User: The target is the tRNA threonylcarbamoyladenosine biosynthesis protein TsaE from Nautiliaceae: MRIEVNSLEDLNKVTECIKKSGKNIVILSGTLGSGKTTLVKEFVKNEGLNDTVTSPTFAIQNIYADTVYHYDLYNKGSGEFLALGMLEELEKDGWHFLEWGEGLEEVLKTYGLDYLKIKITIDGNKRVYECLN

The starting binder is an antibody Fv: VH: EVQLVESGGGLVQPGGSLRLSCAASGFTFSSYGMNWVRQAPGKGLEWVGQIFKFKGDDTTHYAESVKGRFTISRDDSKNSLYLQMNSLKTEDTAVYYCARTQIKFSLNIEYWGQGTTVTVSS VL: DIVMTQTPLSLSVTPGQPASISCKSSQSIPPEYAKVAINWVLQKPGQSPQRLIYELSKRASGVPDRFSGSGSGTDFTLKISRVEAEDVGVYYCMQGLLTATFGQGTKLEIK

Predicted complex (target, then binder):
Amino acid sequence: MRIEVNSLEDLNKVTECIKKSGKNIVILSGTLGSGKTTLVKEFVKNEGLNDTVTSPTFAIQNIYADTVYHYDLYNKGSGEFLALGMLEELEKDGWHFLEWGEGLEEVLKTYGLDYLKIKITIDGNKRVYECLN
Amino acid sequence: EVQLVESGGGLVQPGGSLRLSCAASGFTFSSYGMNWVRQAPGKGLEWVGQIFKFKGDDTTHYAESVKGRFTISRDDSKNSLYLQMNSLKTEDTAVYYCARTQIKFSLNIEYWGQGTTVTVSS
Amino acid sequence: DIVMTQTPLSLSVTPGQPASISCKSSQSIPPEYAKVAINWVLQKPGQSPQRLIYELSKRASGVPDRFSGSGSGTDFTLKISRVEAEDVGVYYCMQGLLTATFGQGTKLEIK
């Protein structure tokens, strides 16, 4: 499912795709500045949460109201995430958003951790989200 | 102290079946991945398979050499790991080790049992 | 499946001398995965295997600092800076990325 996003209303189509997928682990793929963190921010807002959403680039994990878990693998990468035993965190109830999580795909499949991939591309001055169920 | 004690080894004919057990103590059994590793006489180590708990369900993976013939199971209430071996071949002759990973989602083995010997011979 | 090939398969070392064991994987292991996938196991005569090096370069509890692990890509190395009599046994490299595979083992003996 391909969604061109020009507004917050368009972005809500992406958050609805996430909710309808039946998967609570979400890999966010896209270049730096493509809109990964913005999607997490909108999702948190749509859940009625007031948390300030920032990418956990150095902290590896941020938790919003014990219901949304947010990860950024840009700096430390998939290897450090695995070495810290962070796959166990993905078992927790709630939503898990992994920015830069592509390097985990084979490991997630191997351990039976179902996930949805959202691919974000920039096409001229617009962002395209692909909900790859 | 972490302890892993295997039992149930013995002599069996080709085509036969055998069930190995591993009694675990000294740690929260359900929190870790468990493995079977074997060593044929005079040979090196060979991974047989793993089992771990995911959202209350057991998930297993096997080496290609044993897939379809061996079944790994566990009983968390008894702190016990099992290996059901069916359609045994002479190549399955080995010492079988129970092994615990360092964390649930890992193949990095931290602790090894003492082993139990399986001999498949006509 | 990733095949791990060890060299040498047998090593005879004078006490106090260094030793080096090579382990080569059939596929390149990305650097971030090497630190979770690469391990070394020691089996002393008549004993069960025991963890020696884990996460590429970390020494297991009780392992002397004369043991070190390193490597990248397809090439991984275990070094013993000064071999002692208690180091006799068979050393296995092991990768555990998606499945677990062991090298053939290197038997270390004292000359």

Where do they meet?

Reply: The site is largely helical, spanning roughly target Ser78 to Glu91 and Gly103 to Leu113, and mixes hydrophobic and acidic side chains. HC and LC mark the binder's heavy and light chains, each numbered sequentially. All structures and outcomes here are computed predictions, and real binding may differ.

User: Say whether HC phenylalanine 54 to tyrosine, together with LC leucine 97 to tyrosine, raises binding.

Reply: It does in the predictions, making this variant the current lead. HC Tyr54 rests against target Glu91 and Leu113, as phenylalanine does. LC Tyr97 grazes target Glu106 and Val107, whereas leucine has no stable contact. LC Tyr33 also gains target Val107, while LC Val36 loses target Leu82. Neither substitution can be credited alone.

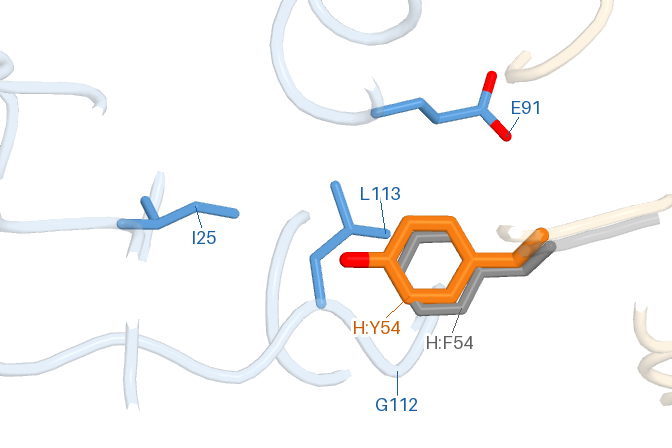
HC phenylalanine 54 to tyrosine near target Glu91 and Leu113, with the old side chain gray, the new one orange and target residues blue. Here and below, any dashes link polar atoms that lie close in one sampled model; the text follows the consensus of the predictions, so the two can differ.

User: What's the likely effect of LC glutamate 32 to aspartate?

Reply: Likely a gain in binding, and it is carried forward. In CDR-L1, glutamate only brushes target Ser78, Gly79 and Gly103, while aspartate hydrogen-bonds to that serine's backbone. The shorter side chain probably positions the same charge better.

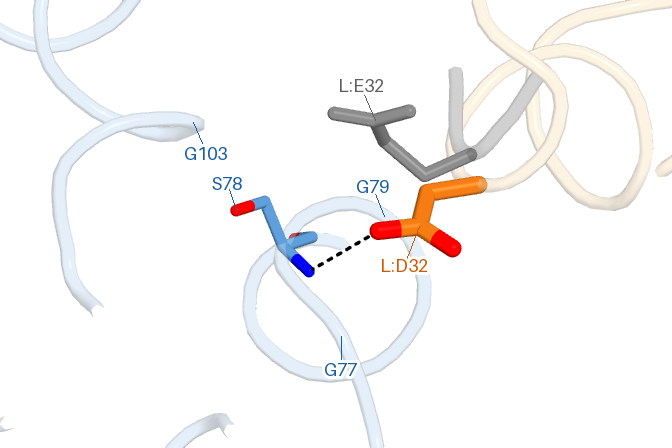
LC glutamate 32 to aspartate near target Ser78, Gly79 and Gly103.

User: Does HC phenylalanine 105 to arginine, with LC tyrosine 97 back to leucine, compromise binding relative to the current lead?

Reply: Yes, predicted binding suffers badly. HC Phe105 in CDR-H3 nestles among target Leu87, Glu88, Glu91, Tyr111 and Leu113. The variant cannot be placed reliably, so contacts cannot explain the loss or apportion it between the substitutions.

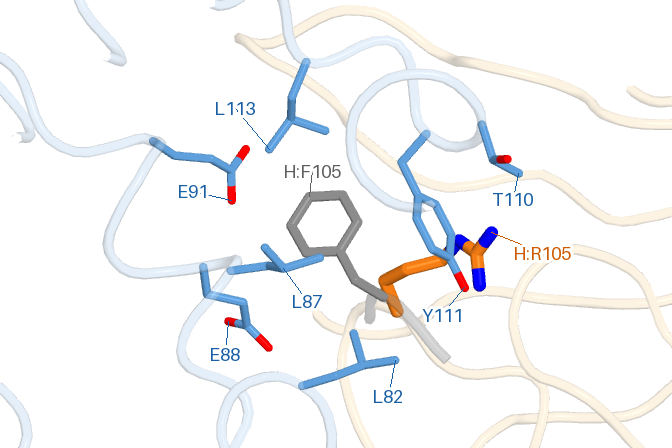
HC phenylalanine 105 to arginine, overlaid on the current lead's pose near target Leu87, Glu91 and Tyr111.

User: Say HC phenylalanine 105 to leucine goes in alone. Gain, loss, or no real change in binding?

Reply: A predicted loss. Leucine still meets target Leu87, Glu88 and Tyr111 but no longer reaches Glu91 or Leu113. Whether that smaller footprint causes the loss is uncertain.

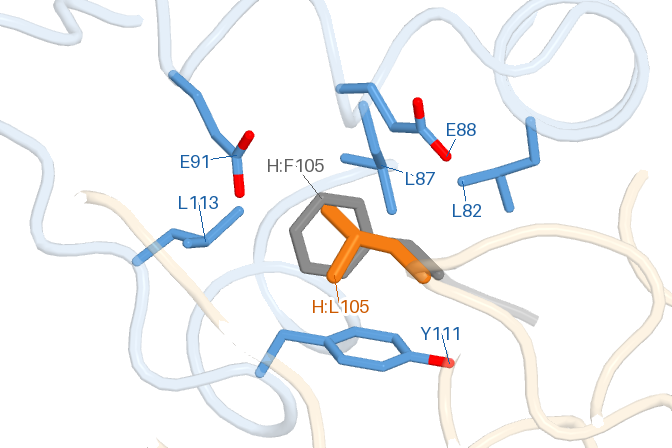
HC phenylalanine 105 to leucine near target Leu87, Glu88 and Tyr111.

User: Does the HC lysine 104 to tyrosine variant bind more tightly than the current lead?

Reply: No, it is predicted to bind far less tightly. This CDR-H3 lysine lies along target Glu88 and forms a salt bridge with target Glu91. Losing its charge is a plausible cause, though the variant's placement is too uncertain to show new contacts.

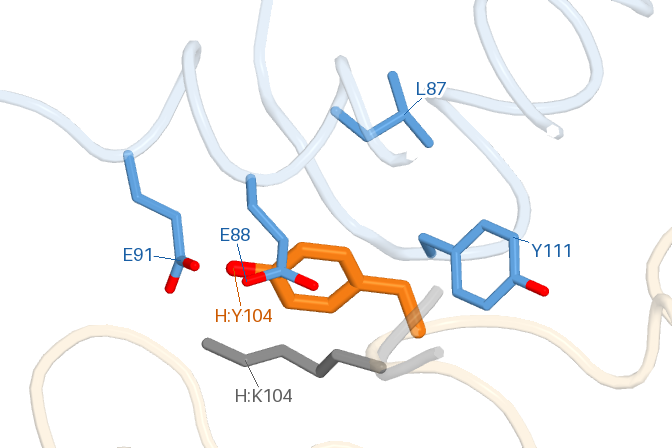
HC lysine 104 to tyrosine, overlaid on the current lead's pose near target Glu88 and Glu91.

User: Does HC phenylalanine 105 to serine improve complementarity at the interface?

Reply: No, predicted binding is about unchanged, and phenylalanine stays. Serine touches only target Leu87, and hydrogen bonds from HC His61 to target Thr110 and HC Ser106 to target Tyr111 disappear. However, HC Tyr54, Thr59 and Ile103 gain contacts with target Leu87, Tyr111 and Ala83, respectively. This repacking, absent with leucine, may compensate for the missing ring.

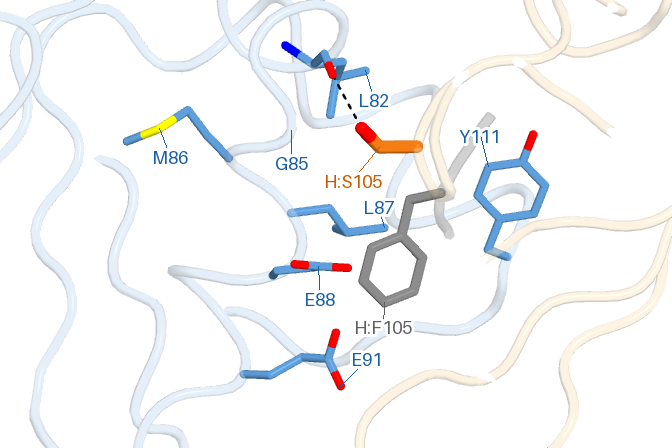
HC phenylalanine 105 to serine near target Leu87, Glu88 and Tyr111.

User: Say whether HC phenylalanine 105 to asparagine, plus LC tyrosine 97 to histidine, raises binding.

Reply: It doesn't; it sharply lowers predicted binding. A well-packed HC ring and a lightly touching LC ring both give way to smaller polar groups. With no dependable structure for the variant, the cause remains unresolved.

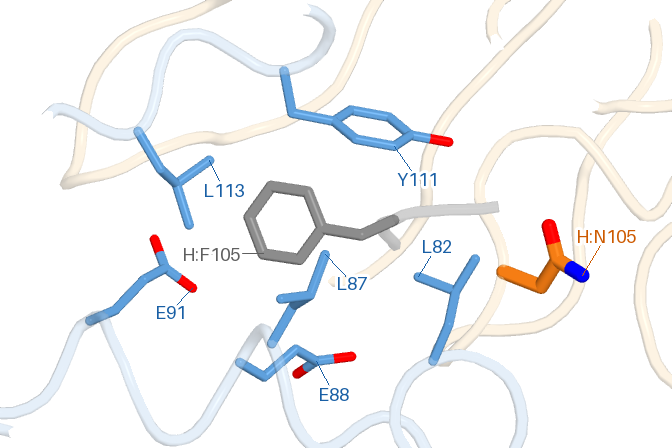
HC phenylalanine 105 to asparagine, overlaid on the current lead's pose near target Leu87, Glu91 and Tyr111.

User: What's the likely effect of HC glycine 56 to lysine?

Reply: Likely a gain in binding, so lysine joins the current lead. Neither residue makes lasting contact with the target from this CDR-H2 position, so contacts don't explain it. Replacing glycine might stiffen the loop, or positive charge might suit the acidic site at a distance.

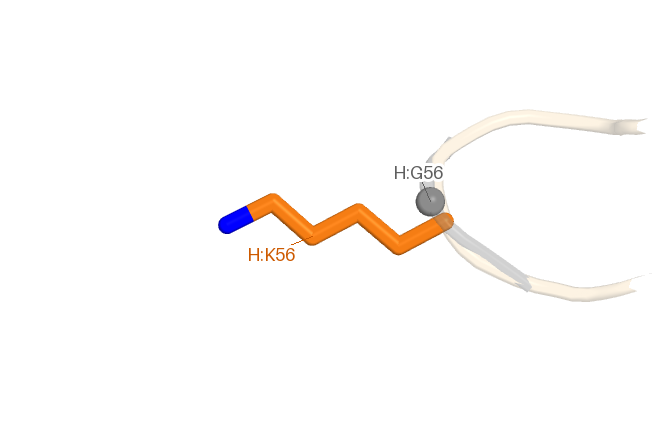
HC glycine 56 to lysine, with no target residue close enough to draw.

User: Does HC tyrosine 54 to asparagine compromise binding relative to the current lead?

Reply: No, it's a predicted improvement, and it is kept. The ring's packing against target Glu91 and Leu113 gives way to hydrogen bonds with the backbone of target Tyr111 and Gly112. Neighboring HC Lys55 gains packing with target Glu91, a hydrogen bond to its backbone and a salt bridge with target Asp93. A compact amide seems to suit this stretch of backbone while letting the lysine engage.

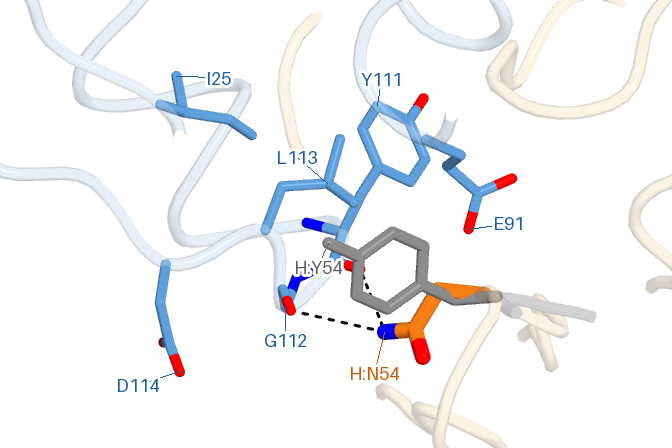
HC tyrosine 54 to asparagine near target Glu91, Tyr111, Gly112 and Leu113.

User: Take HC phenylalanine 52 to isoleucine with LC tyrosine 33 to histidine. Gain, loss, or no real change?

Reply: No real change is predicted, and neither is adopted. HC Ile52 preserves the contact with target Tyr111. LC His33 keeps the hydrogen bond to the target Gly103 backbone and adds one to Ser78, but gives up packing against target Gly79, Leu82, Gly103 and Val107. HC Thr59 gains a hydrogen bond to the target backbone as HC His61 loses one. These exchanges may roughly cancel.

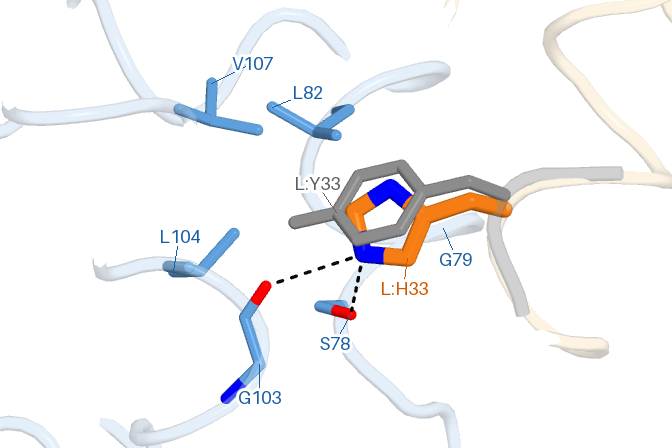
LC tyrosine 33 to histidine near target Ser78, Leu82, Gly103 and Val107.

User: Does the HC isoleucine 103 to glutamate variant bind more tightly than the current lead?

Reply: No, less tightly, according to the predictions. Isoleucine in CDR-H3 just skims target Leu82, Ala83, Gly85 and Glu88. Glutamate puts a negative charge beside target Glu88, so repulsion is a likely cause, although LC contacts around target Gly79 also shift.

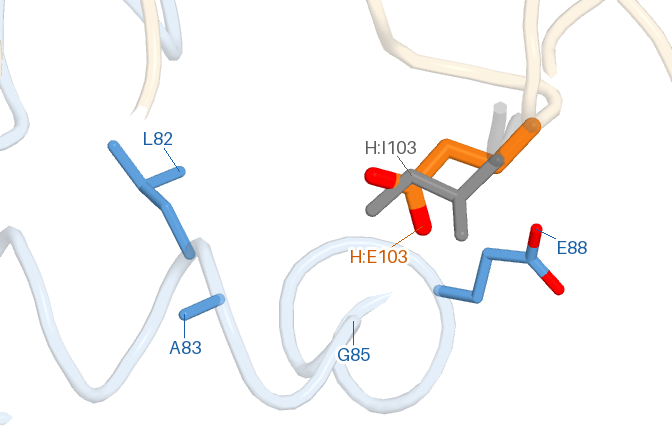
HC isoleucine 103 to glutamate near target Leu82, Ala83 and Glu88.

User: Does LC valine 36 to histidine improve complementarity at the interface?

Reply: No, modelled binding is essentially unchanged, so valine stays. Histidine retains this CDR-L1 position's contacts with target Gly79 and Ala83 and adds packing and a hydrogen bond with target Glu80. HC Asn54 and LC Asp32 gain contacts too. The cost of stripping water from polar groups may offset these additions.

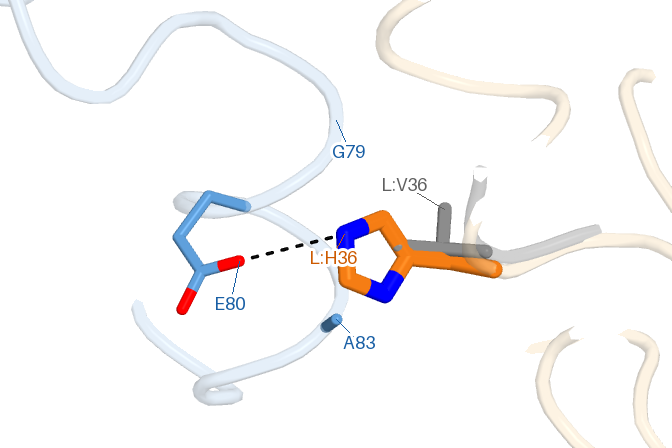
LC valine 36 to histidine near target Gly79, Glu80 and Ala83.

User: Say whether LC valine 36 to serine raises binding.

Reply: It doesn't; it lowers predicted binding. The small, polar serine touches target Gly79 but loses Ala83. Valine and histidine both reach that alanine, which suggests that covering it matters.

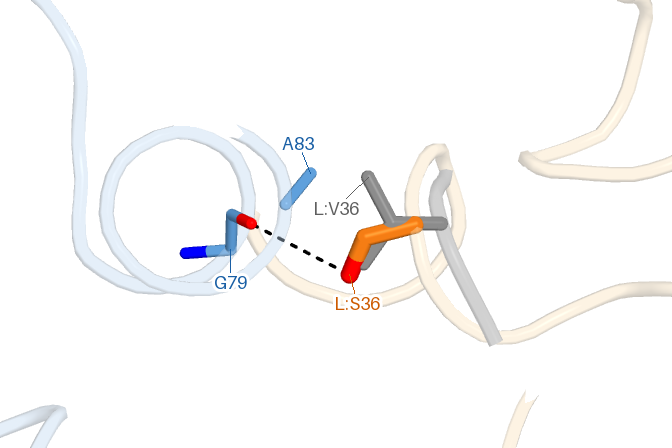
LC valine 36 to serine near target Gly79 and Ala83.

User: What's the likely effect of HC phenylalanine 105 to tryptophan?

Reply: A large loss in binding is expected. Tryptophan keeps contact with target Leu87, Glu88, Glu91 and Tyr111 and adds Leu113. But HC Lys55 loses a hydrogen bond to the target Glu91 backbone and its salt bridge with target Asp93, and HC Ser106 loses its backbone hydrogen bond to target Tyr111. The bulkier ring may push these partners apart.

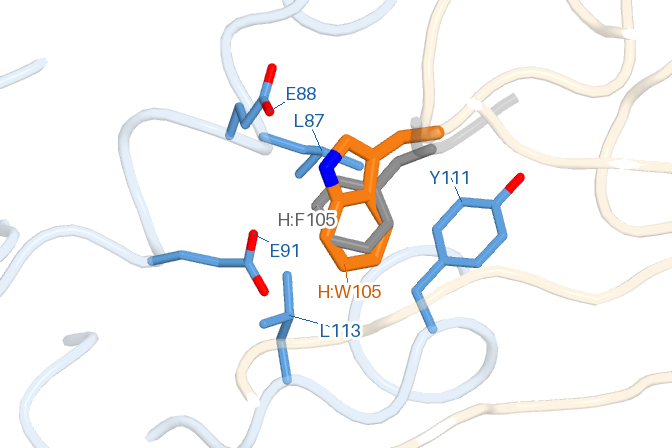
HC phenylalanine 105 to tryptophan near target Leu87, Glu91, Tyr111 and Leu113.

User: Does HC lysine 104 to histidine, with LC leucine 98 to tyrosine, compromise binding relative to the current lead?

Reply: Yes, severely, by prediction. HC His104 hydrogen-bonds to target Glu88 but lacks lysine's salt bridge with target Glu91. In CDR-L3, leucine sits against target Glu106 and Val107, whereas LC Tyr98 only grazes target Thr110. Either substitution, or both, could be responsible.

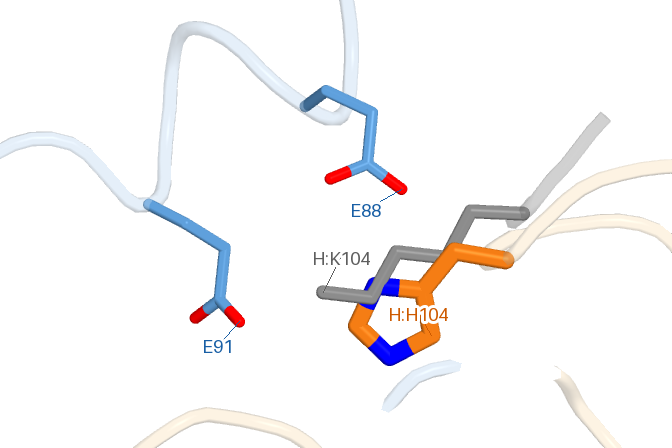
HC lysine 104 to histidine near target Glu88 and Glu91.

User: With HC Asn54 and Lys56 now present, does the HC lysine 104 to tyrosine variant bind more tightly than the current lead?

Reply: No, it is again predicted to bind far less tightly. Tyrosine keeps contact with target Glu88 but cannot form the salt bridge with target Glu91, and LC Tyr33 loses its packing against target Gly103. Every variant replacing this lysine fares badly, which points to its charge.

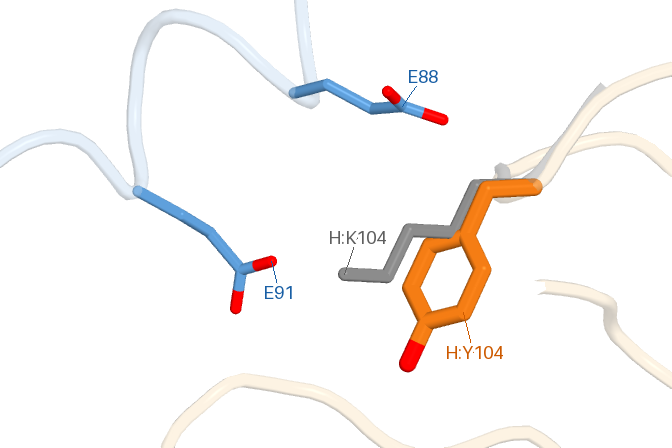
HC lysine 104 to tyrosine near target Glu88 and Glu91.

User: Which design comes out best overall?

Reply: The one combining HC phenylalanine 54 to asparagine, HC glycine 56 to lysine, LC glutamate 32 to aspartate and LC leucine 97 to tyrosine. It is predicted to bind far better than the start, with a confidently modelled interface.

Its sequence is: VH: EVQLVESGGGLVQPGGSLRLSCAASGFTFSSYGMNWVRQAPGKGLEWVGQIFKNKKDDTTHYAESVKGRFTISRDDSKNSLYLQMNSLKTEDTAVYYCARTQIKFSLNIEYWGQGTTVTVSS VL: DIVMTQTPLSLSVTPGQPASISCKSSQSIPPDYAKVAINWVLQKPGQSPQRLIYELSKRASGVPDRFSGSGSGTDFTLKISRVEAEDVGVYYCMQGYLTATFGQGTKLEIK

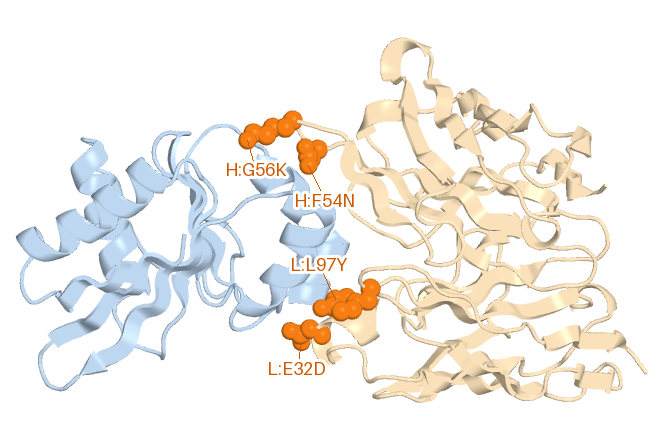
The whole final complex, with the target pale blue, the binder pale orange and side chains that differ from the start as orange spheres.

User: What does this target want from a binder?

Reply: The predictions favor positive charge facing its acidic patch, with HC Lys104 at target Glu91 and HC Lys55 at target Asp93. Lysine also helps at HC 56, without steady contact. Short polar side chains that hydrogen-bond to the target backbone are preferred at HC 54 and LC 32, namely asparagine and aspartate.

Packing comes from HC Phe52 and Phe105 around target Tyr111, LC Tyr33 and Leu98 around target Val107, and valine or histidine at LC 36 over target Ala83. HC 105 follows no simple size rule, since serine matches phenylalanine while leucine is worse and tryptophan far worse.

The predictions argue against those last two substitutions, replacing HC Lys104, placing an acid at HC 103 or shrinking LC 36 to serine. Arginine and asparagine at HC 105 and tyrosine at LC 98 are also suspect, though each appears only alongside another substitution.